Side-chain swaps in an antibody Fv against DnaJ family member C24

A histidine in a loop between two helices marks the site on DnaJ heat shock protein family (Hsp40) member C24. It belongs to the His-Pro-Asp motif through which J domains stimulate Hsp70.

Target sequence: MAARAPRPDPYGALGAGPSAGAAELRRRYRRLVRTYHPDRQSADAPAEAVEECVRKFIEIDQAWKILGHEETKKEYDLLRLGS

Starting Fv: VH: EVQLVESGGGLVQPGGSLRLSCAASGFSIKYYTMNWVRQAPGKGLEWVGEILAENYGYTTHYAESVKGRFTISRDDSKNSLYLQMNSLKTEDTAVYYCARSFTVSDGGRYYNIGMSPWGQGTTVTVSS VL: DIVMTQTPLSLSVTPGQPASISCKSSQSLENPLGLTFLNWVLQKPGQSPQRLIYEVSTRDSGVPDRFSGSGSGTDFTLKISRVEAEDVGVYYCMQGARLPTFGQGTKLEIK

The predicted pose of the binder on its target:
């Protein structure tokens, strides 16, 4: 069965290359979580800016569900090579 | 302005039921964990339960003291949170607050970053 | 459940003097990413709770810089460098590392 259209590259969502190891991915995710936490936005930020921040956080979190666990990362990396 | 408003509190007999609502404005609850926290007269804050956002499957968790009797639900299209309370006891007498939080996930666990904003509360009195 | 223990439970302070509230958790509040899920909440008389500080030391919007949080692991402190009359109320620490739990509260009064 054909897969659904590919999602944005999870390595790209974390600002990493496809050869990034687990330690680098964890460090990048931690930094991004702190950067895009909606509560860290300025008090005067417009609602649209806060919503964009939340959408970016969700994208980063979805990438982490794939790359943040050895099994799912291996599955993703194998799928990527076979395409 | 970001705001939460609870409603539905009242006087009810032990063993009775009551349904609380929480209406959000100024933001969409779609992306957030929503919480119920209560405060008995003259006492501290007690977390009652949560319902996670759609991206975490709307998973619910409850304090042991209410598990099996209380049910949290949400309707993101109405920007609203609900608490169904059944088999009420006198020790459930409290002001009930809804509160928004944000969730971080890692290793299959969910972490609550903290609650803001809080609503103004609605009072539930369970008395014979 | 993670038990949160606050000391003191009551505090009476002369205006302009510092105040310090301790919070100890029964387990570490860090996750494997190094984030720490410790919050401080203030409930002023007759009002609903409001978050002051999250992730140990990050002040919420509009919270004066006389409030500071510190600590790690299981030991945390909230400090008010110069107490003002508007600071009266009950202060709670709260953890989100597991199912949320609150400390007992510390009542701050002006003497």
């Amino acid at each position: 069965m054909a897969a659904r259209a590919p999602r944005p590259d999870p390595y790209g969502a974390l600002g990493a290359g496809p050869s990034a190891g687990a330690a680098e991915l964890r460090r990048r995710y931690r930094r991004l979580v702190r950067t895009y936490h909606p509560d860290r936005q300025s008090a005067d930020a417009p609602a649209e800016a806060v919503e964009e921040c939340v959408r970016k956080f969700i994208e980063i979190d979805q990438a982490w569900k794939i790359l943040g666990h050895e099994e799912t990362k291996k599955e993703y990396d194998l799928l990527r090579l076979g395409s | 302005e970001v705001q939460l408003v609870e409603s539905g509190g009242g006087l009810v007999q032990p063993g009775g039921s009551l349904r609380l609502s929480c209406a959000a404005s100024g933001f969409s609850i779609k992306y957030y964990t929503m919480n119920w926290v209560r405060q008995a007269p003259g006492k501290g804050l007690e977390w009652v339960g949560e319902i996670l956002a759609e991206n975490y499957g709307y998973t619910t968790h409850y304090a042991e003291s209410v598990k099996g009797r209380f049910t949290i639900s949400r309707d993101d299209s109405k920007n609203s949170l609900y608490l169904q309370m059944n088999s009420l006891k006198t020790e459930d007498t409290a002001v009930y607050y809804c509160a928004r939080s944000f969730t971080v996930s890692d290793g299959g666990r969910y972490y609550n970053i903290g609650m803001s904003p809080w609503g103004q509360g609605t009072t539930v009195t369970v008395s014979s | 459940d993670i038990v949160m223990t606050q000391t003191p439970l009551s505090l009476s302070v002369t205006p302009g003097q510092p105040a310090s509230i301790s919070c100890k958790s029964s387990q570490s509040l860090e996750n494997p990413l190094g984030l720490t899920f410790l919050n401080w909440v203030l409930q002023k008389p007759g009002q609903s709770p409001q978050r002051l500080i999250y992730e140990v030391s990050t002040r919420d919007s509009g919270v004066p810089d006389r409030f500071s949080g510190s600590g790690s692991g299981t030991d945390f402190t909230l400090k008010i460098s110069r107490v003002e009359a508007e600071d009266v109320g009950v202060y709670y620490c709260m953890q989100g590392a597991r199912l949320p739990t609150f400390g007992q509260g510390t009542k701050l009064e002006i003497k």

All structures and binding effects described here are predicted by a model, not measured in a laboratory. Antibody residues are marked HC (heavy chain) or LC (light chain) and numbered sequentially along each chain; unmarked residues belong to the target. Each trial is compared with the parent sequence, the best design up to that point.

Trial 1 swaps HC Phe102 to Leu in CDR-H3, and the modelled interaction gets stronger. Both side chains lie against Pro38, Val54 and Phe57, while HC Tyr32 now reaches Val54 and HC Val104 reaches Phe57. The smaller hydrophobic group may let its neighbours settle closer. The swap is kept.

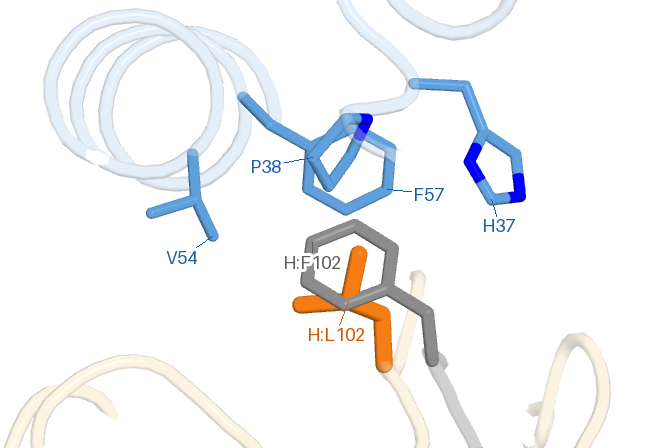
HC Phe102 to Leu, with the old side chain gray, the new one orange and target His37, Pro38, Val54 and Phe57 blue. Here and below, any dashes link polar atoms that lie close in one sampled model; only those that persist from model to model count as bonds in the text.

Trial 2 combines HC Tyr31 to Val in CDR-H1 with HC Ser105 to Asp in CDR-H3. The modelled interaction becomes far weaker, and neither is retained. In the parent sequence, the tyrosine covers Glu51, Val54, Arg55 and Ile58, and the serine hydrogen-bonds to Asp61. The variant cannot be placed reliably, so lost packing and repulsion from Asp61 are only plausible causes.

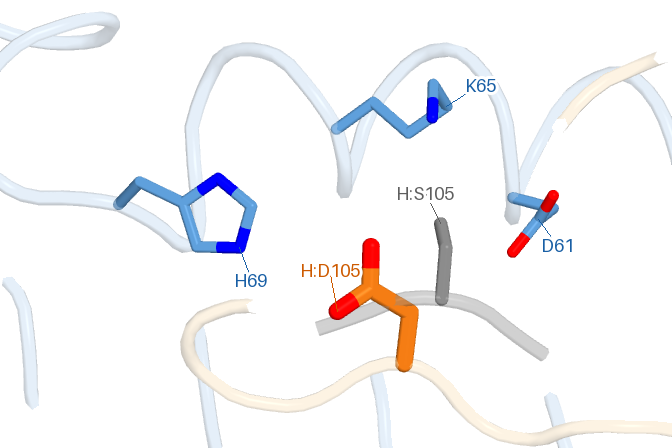
HC Ser105 to Asp beside target Asp61, Lys65 and His69.

In trial 3, LC Leu35 to Phe in CDR-L1 strengthens the modelled interaction. The ring preserves the leucine's contacts with Arg30 and Arg34 and adds Val33, which may improve coverage of this helix in the present background. It joins the parent sequence.

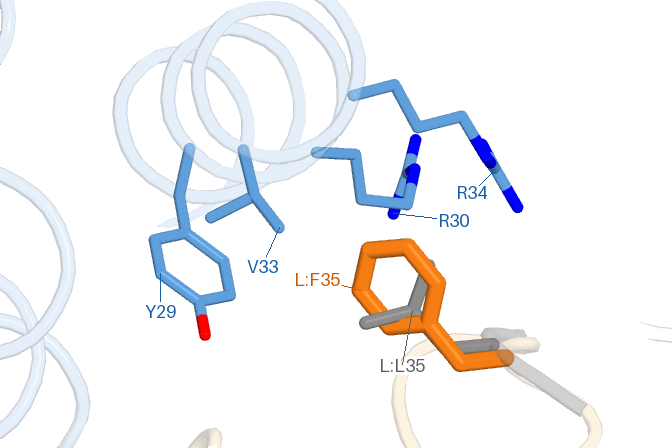
LC Leu35 to Phe with target Tyr29, Arg30, Val33 and Arg34.

Trial 4 changes HC Tyr56 to Trp in CDR-H2, giving a weaker modelled interaction. Tyrosine touches Ile58 and hydrogen-bonds to Asp61, whereas tryptophan only rests against Asp61. The bulkier ring probably suits this polar edge poorly, and it is dropped.

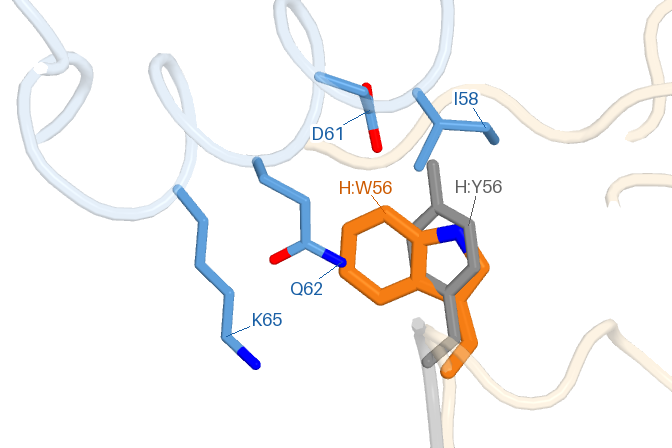
HC Tyr56 to Trp near target Ile58, Asp61, Gln62 and Lys65.

Trial 5 pairs HC Val104 to Ile with HC Ile113 to Phe, both in CDR-H3. The modelled interaction gets stronger, and both carry forward. HC Ile104 keeps the Phe57 contact and extends to Asp61, while HC Phe113 stays on His37 and trades Phe57 for Val33. Larger hydrophobic groups may fill the space between the helices better, though their contributions cannot be separated.

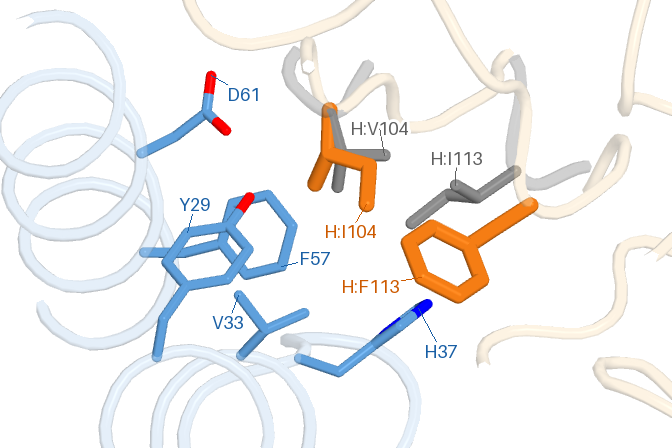
HC Val104 to Ile and HC Ile113 to Phe among target Tyr29, Val33, His37, Phe57 and Asp61.

With HC Asn55 to Met in CDR-H2 and LC Tyr54 to Asn in the framework, trial 6 yields a much weaker modelled interaction. Methionine adds Gln62 to the existing Ile58 contact, but the tyrosine's packing on His37 and Asp39 disappears, as does the salt bridge from HC Arg100 to Asp39. A looser hold on the histidine loop is a likely cause. Both swaps are discarded.

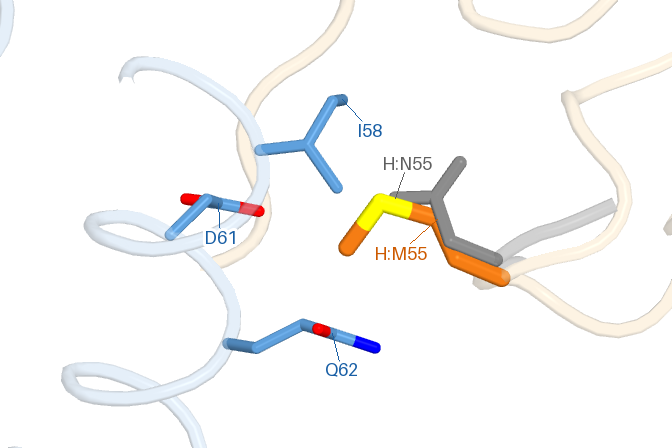
HC Asn55 to Met alongside target Ile58, Asp61 and Gln62.

Trial 7 couples HC Asp106 to Phe in CDR-H3 with LC Tyr54 to Asn, and the modelled interaction weakens. Phenylalanine leans on Trp64 where aspartate forms a hydrogen bond, and the short asparagine leaves His37 and Asp39, only grazing Arg40. Either loss could matter, and the parent sequence stands.

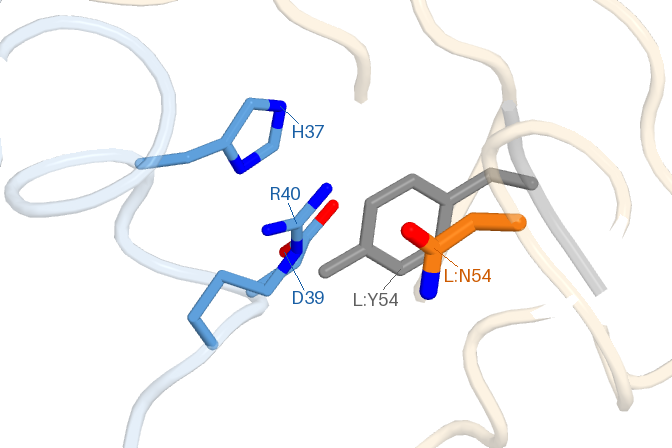
LC Tyr54 to Asn with target His37, Asp39 and Arg40.

Trial 8 swaps HC Asp106 to Met alone. The modelled interaction is weaker, so aspartate stays. Methionine gives up the hydrogen bond to Trp64 and scarcely reaches that ring, suggesting that a short polar acceptor serves better here than a hydrophobic chain.

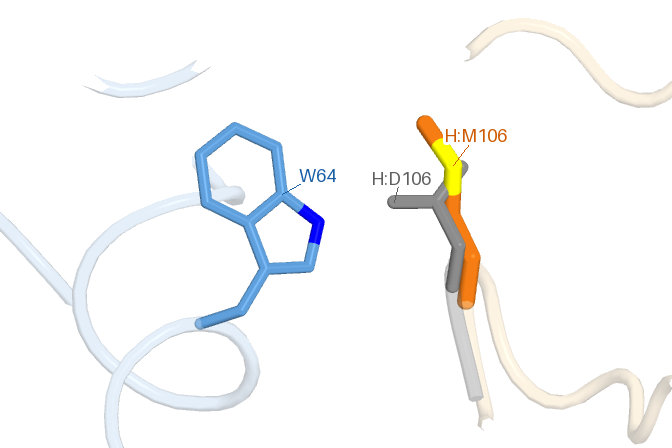
HC Asp106 to Met near target Trp64.

In trial 9, LC Thr58 to Ile in CDR-L2 leaves the modelled interaction about the same. Either residue merely brushes Arg40, so polarity here probably matters little. Threonine remains.

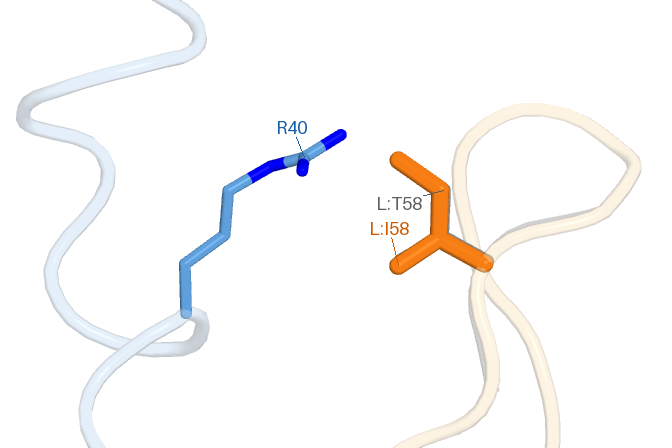
LC Thr58 to Ile near target Arg40.

Trial 10 combines HC Asp106 to Val with LC Ser61 to Tyr in CDR-L2, and the modelled interaction gets weaker. Valine cannot maintain the hydrogen bond to Trp64. Tyrosine lies on Ser42 and Ala43 in place of the serine's hydrogen bond to the Ala43 backbone, and LC Tyr54 slips off Asp39. The new packing apparently fails to repay these losses, and neither swap is kept.

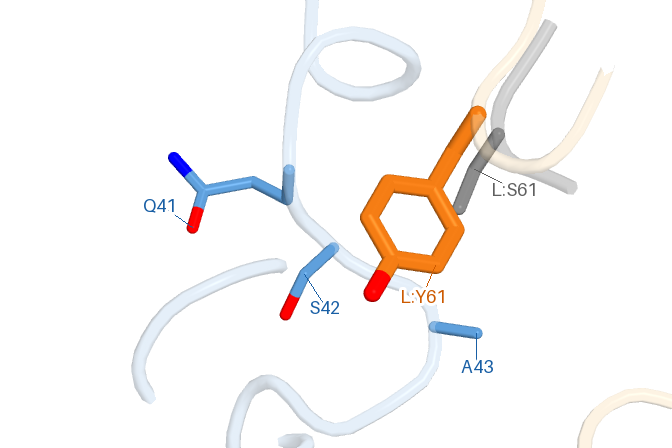
LC Ser61 to Tyr beside target Gln41, Ser42 and Ala43.

Trial 11 introduces HC Leu102 to Gln and LC Tyr54 to Thr. A weaker modelled interaction results, and the pair is set aside. Glutamine meets His37, Pro38 and Phe57 as leucine does, but brings an amide to a largely nonpolar patch. Threonine loses the tyrosine's hold on His37 and Asp39. Either change may be responsible.

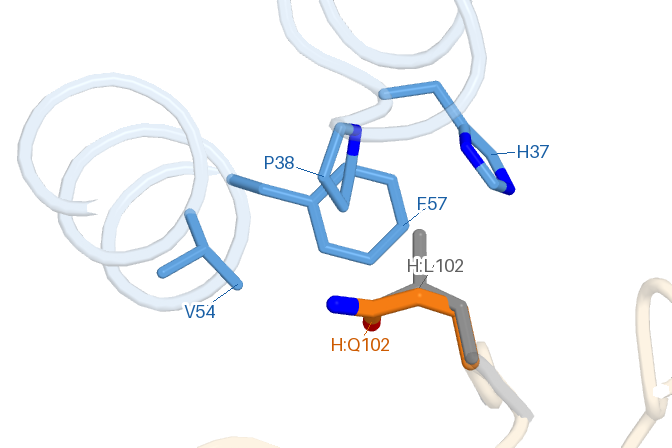
HC Leu102 to Gln among target His37, Pro38, Val54 and Phe57.

Trial 12 changes LC Pro32 to Tyr in CDR-L1, with little effect on the modelled interaction. Like proline, the aromatic ring hardly reaches Arg26 and finds no new partner. Proline stays.

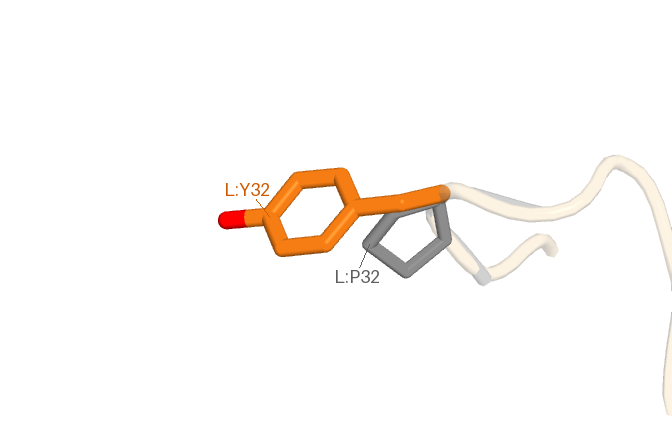
LC Pro32 to Tyr, with no target residue close enough to draw.

Trial 13 pairs HC Tyr56 to Asn with LC Leu33 to Ala in CDR-L1. The modelled interaction strengthens, and both enter the parent sequence. The hydrogen bond from HC position 56 moves from Asp61 to Lys65. Alanine keeps Tyr29, gives up packing on Arg26 and Trp64, and makes a backbone hydrogen bond with Arg26 instead of Arg30. LC Phe35 gains Tyr29, although the hydrogen bonds from HC Asp106 to Trp64 and LC Ser61 to Ala43 are lost. Smaller side chains may let the loops reseat, but neither swap can be credited alone.

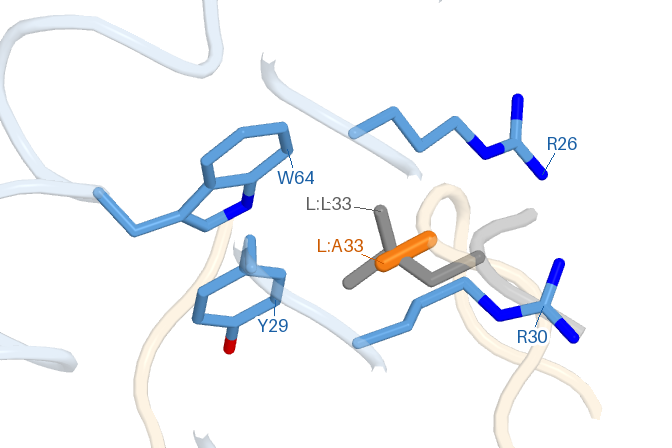
LC Leu33 to Ala with target Arg26, Tyr29, Arg30 and Trp64.

In trial 14, LC Phe35 to Gly leaves the modelled interaction essentially unchanged. The ring's contacts with Tyr29, Arg30, Val33 and Arg34 vanish, while HC Asp106 regains its bond to Trp64. The contacts do not explain why so much packing is dispensable, given the gain in trial 3. Phenylalanine is retained.

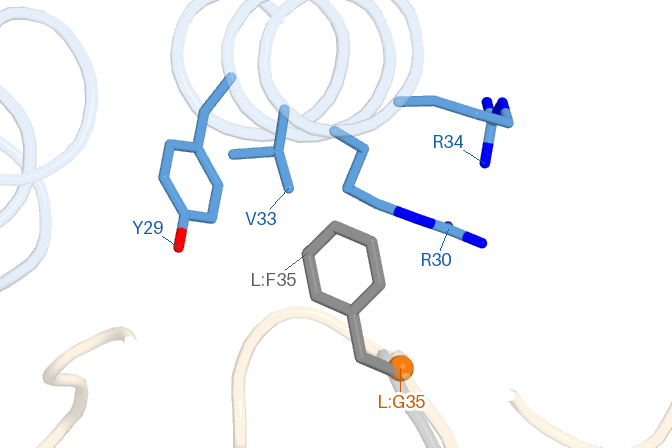
LC Phe35 to Gly beside target Tyr29, Arg30, Val33 and Arg34.

Trial 15 combines HC Asn55 to Gln with LC Arg98 to Ser in CDR-L3, and the modelled interaction holds roughly level. Glutamine keeps the Ile58 contact without the backbone hydrogen bond to Lys65, and LC position 98 has no lasting target contact in either form. Neither swap is adopted.

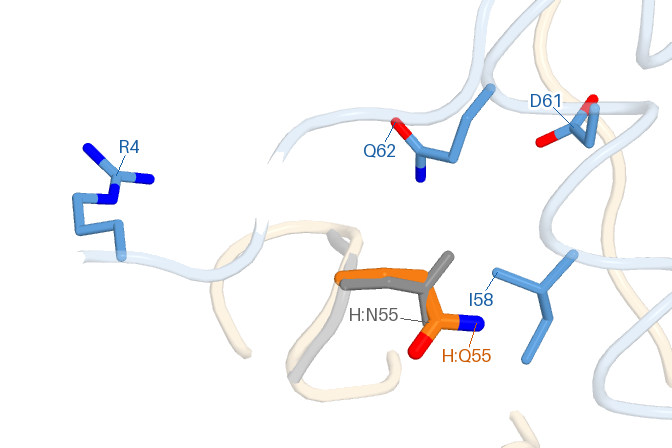
HC Asn55 to Gln near target Arg4, Ile58, Asp61 and Gln62.

Trial 16 swaps LC Pro32 to Ile, with no appreciable change in the modelled interaction. A backbone hydrogen bond to Arg26 is lost, perhaps offset by new bonds from LC Gly34 to Arg30 and HC Asp106 to Trp64. The parent sequence is unaltered.

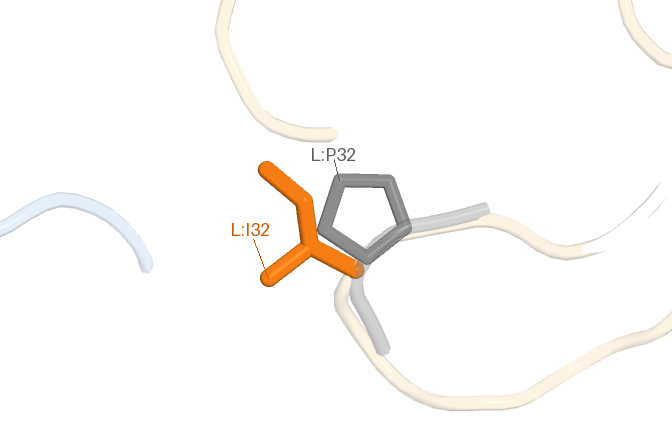
LC Pro32 to Ile, with no target residue near enough to show.

The best design overall comes from trial 13, and its modelled interaction is far stronger than that of the starting Fv, with a confidently predicted interface. It carries HC Tyr56 to Asn, HC Phe102 to Leu, HC Val104 to Ile, HC Ile113 to Phe, LC Leu33 to Ala and LC Leu35 to Phe.

Final Fv: VH: EVQLVESGGGLVQPGGSLRLSCAASGFSIKYYTMNWVRQAPGKGLEWVGEILAENNGYTTHYAESVKGRFTISRDDSKNSLYLQMNSLKTEDTAVYYCARSLTISDGGRYYNFGMSPWGQGTTVTVSS VL: DIVMTQTPLSLSVTPGQPASISCKSSQSLENPAGFTFLNWVLQKPGQSPQRLIYEVSTRDSGVPDRFSGSGSGTDFTLKISRVEAEDVGVYYCMQGARLPTFGQGTKLEIK

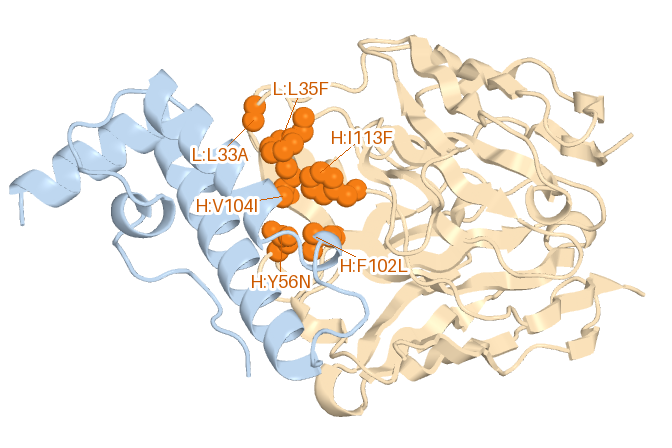
The final complex, with the target pale blue, the Fv pale orange and side chains that differ from the start as orange spheres.

The predictions favor a hydrophobic centre over Val33, His37, Pro38 and Phe57, supplied by HC Leu102, HC Ile104 and HC Phe113. Fit seems to count more than bulk, since leucine outranks phenylalanine at HC position 102. Beside this centre, HC Arg100 and LC Arg51 form salt bridges with Asp39, and LC Tyr54 covers His37 and Asp39. Every variant lacking that ring is predicted to bind more weakly, although each carries a second swap.

Around the rim, the predictions favor small polar residues at HC Asn56, HC Ser105 and HC Asp106, which in the final design hydrogen-bond to Lys65, Asp61 and His69, respectively. HC Tyr31 spans the helix from Glu51 to Ile58, and compact LC Ala33 sits on Tyr29. LC position 35 prefers phenylalanine to leucine yet tolerates glycine in the final background, while LC positions 32, 58 and 98 appear indifferent to the swaps tried. The predictions argue against hydrophobic residues at HC position 106, tryptophan at HC position 56, and shrinking HC Tyr31 while placing an acid next to Asp61.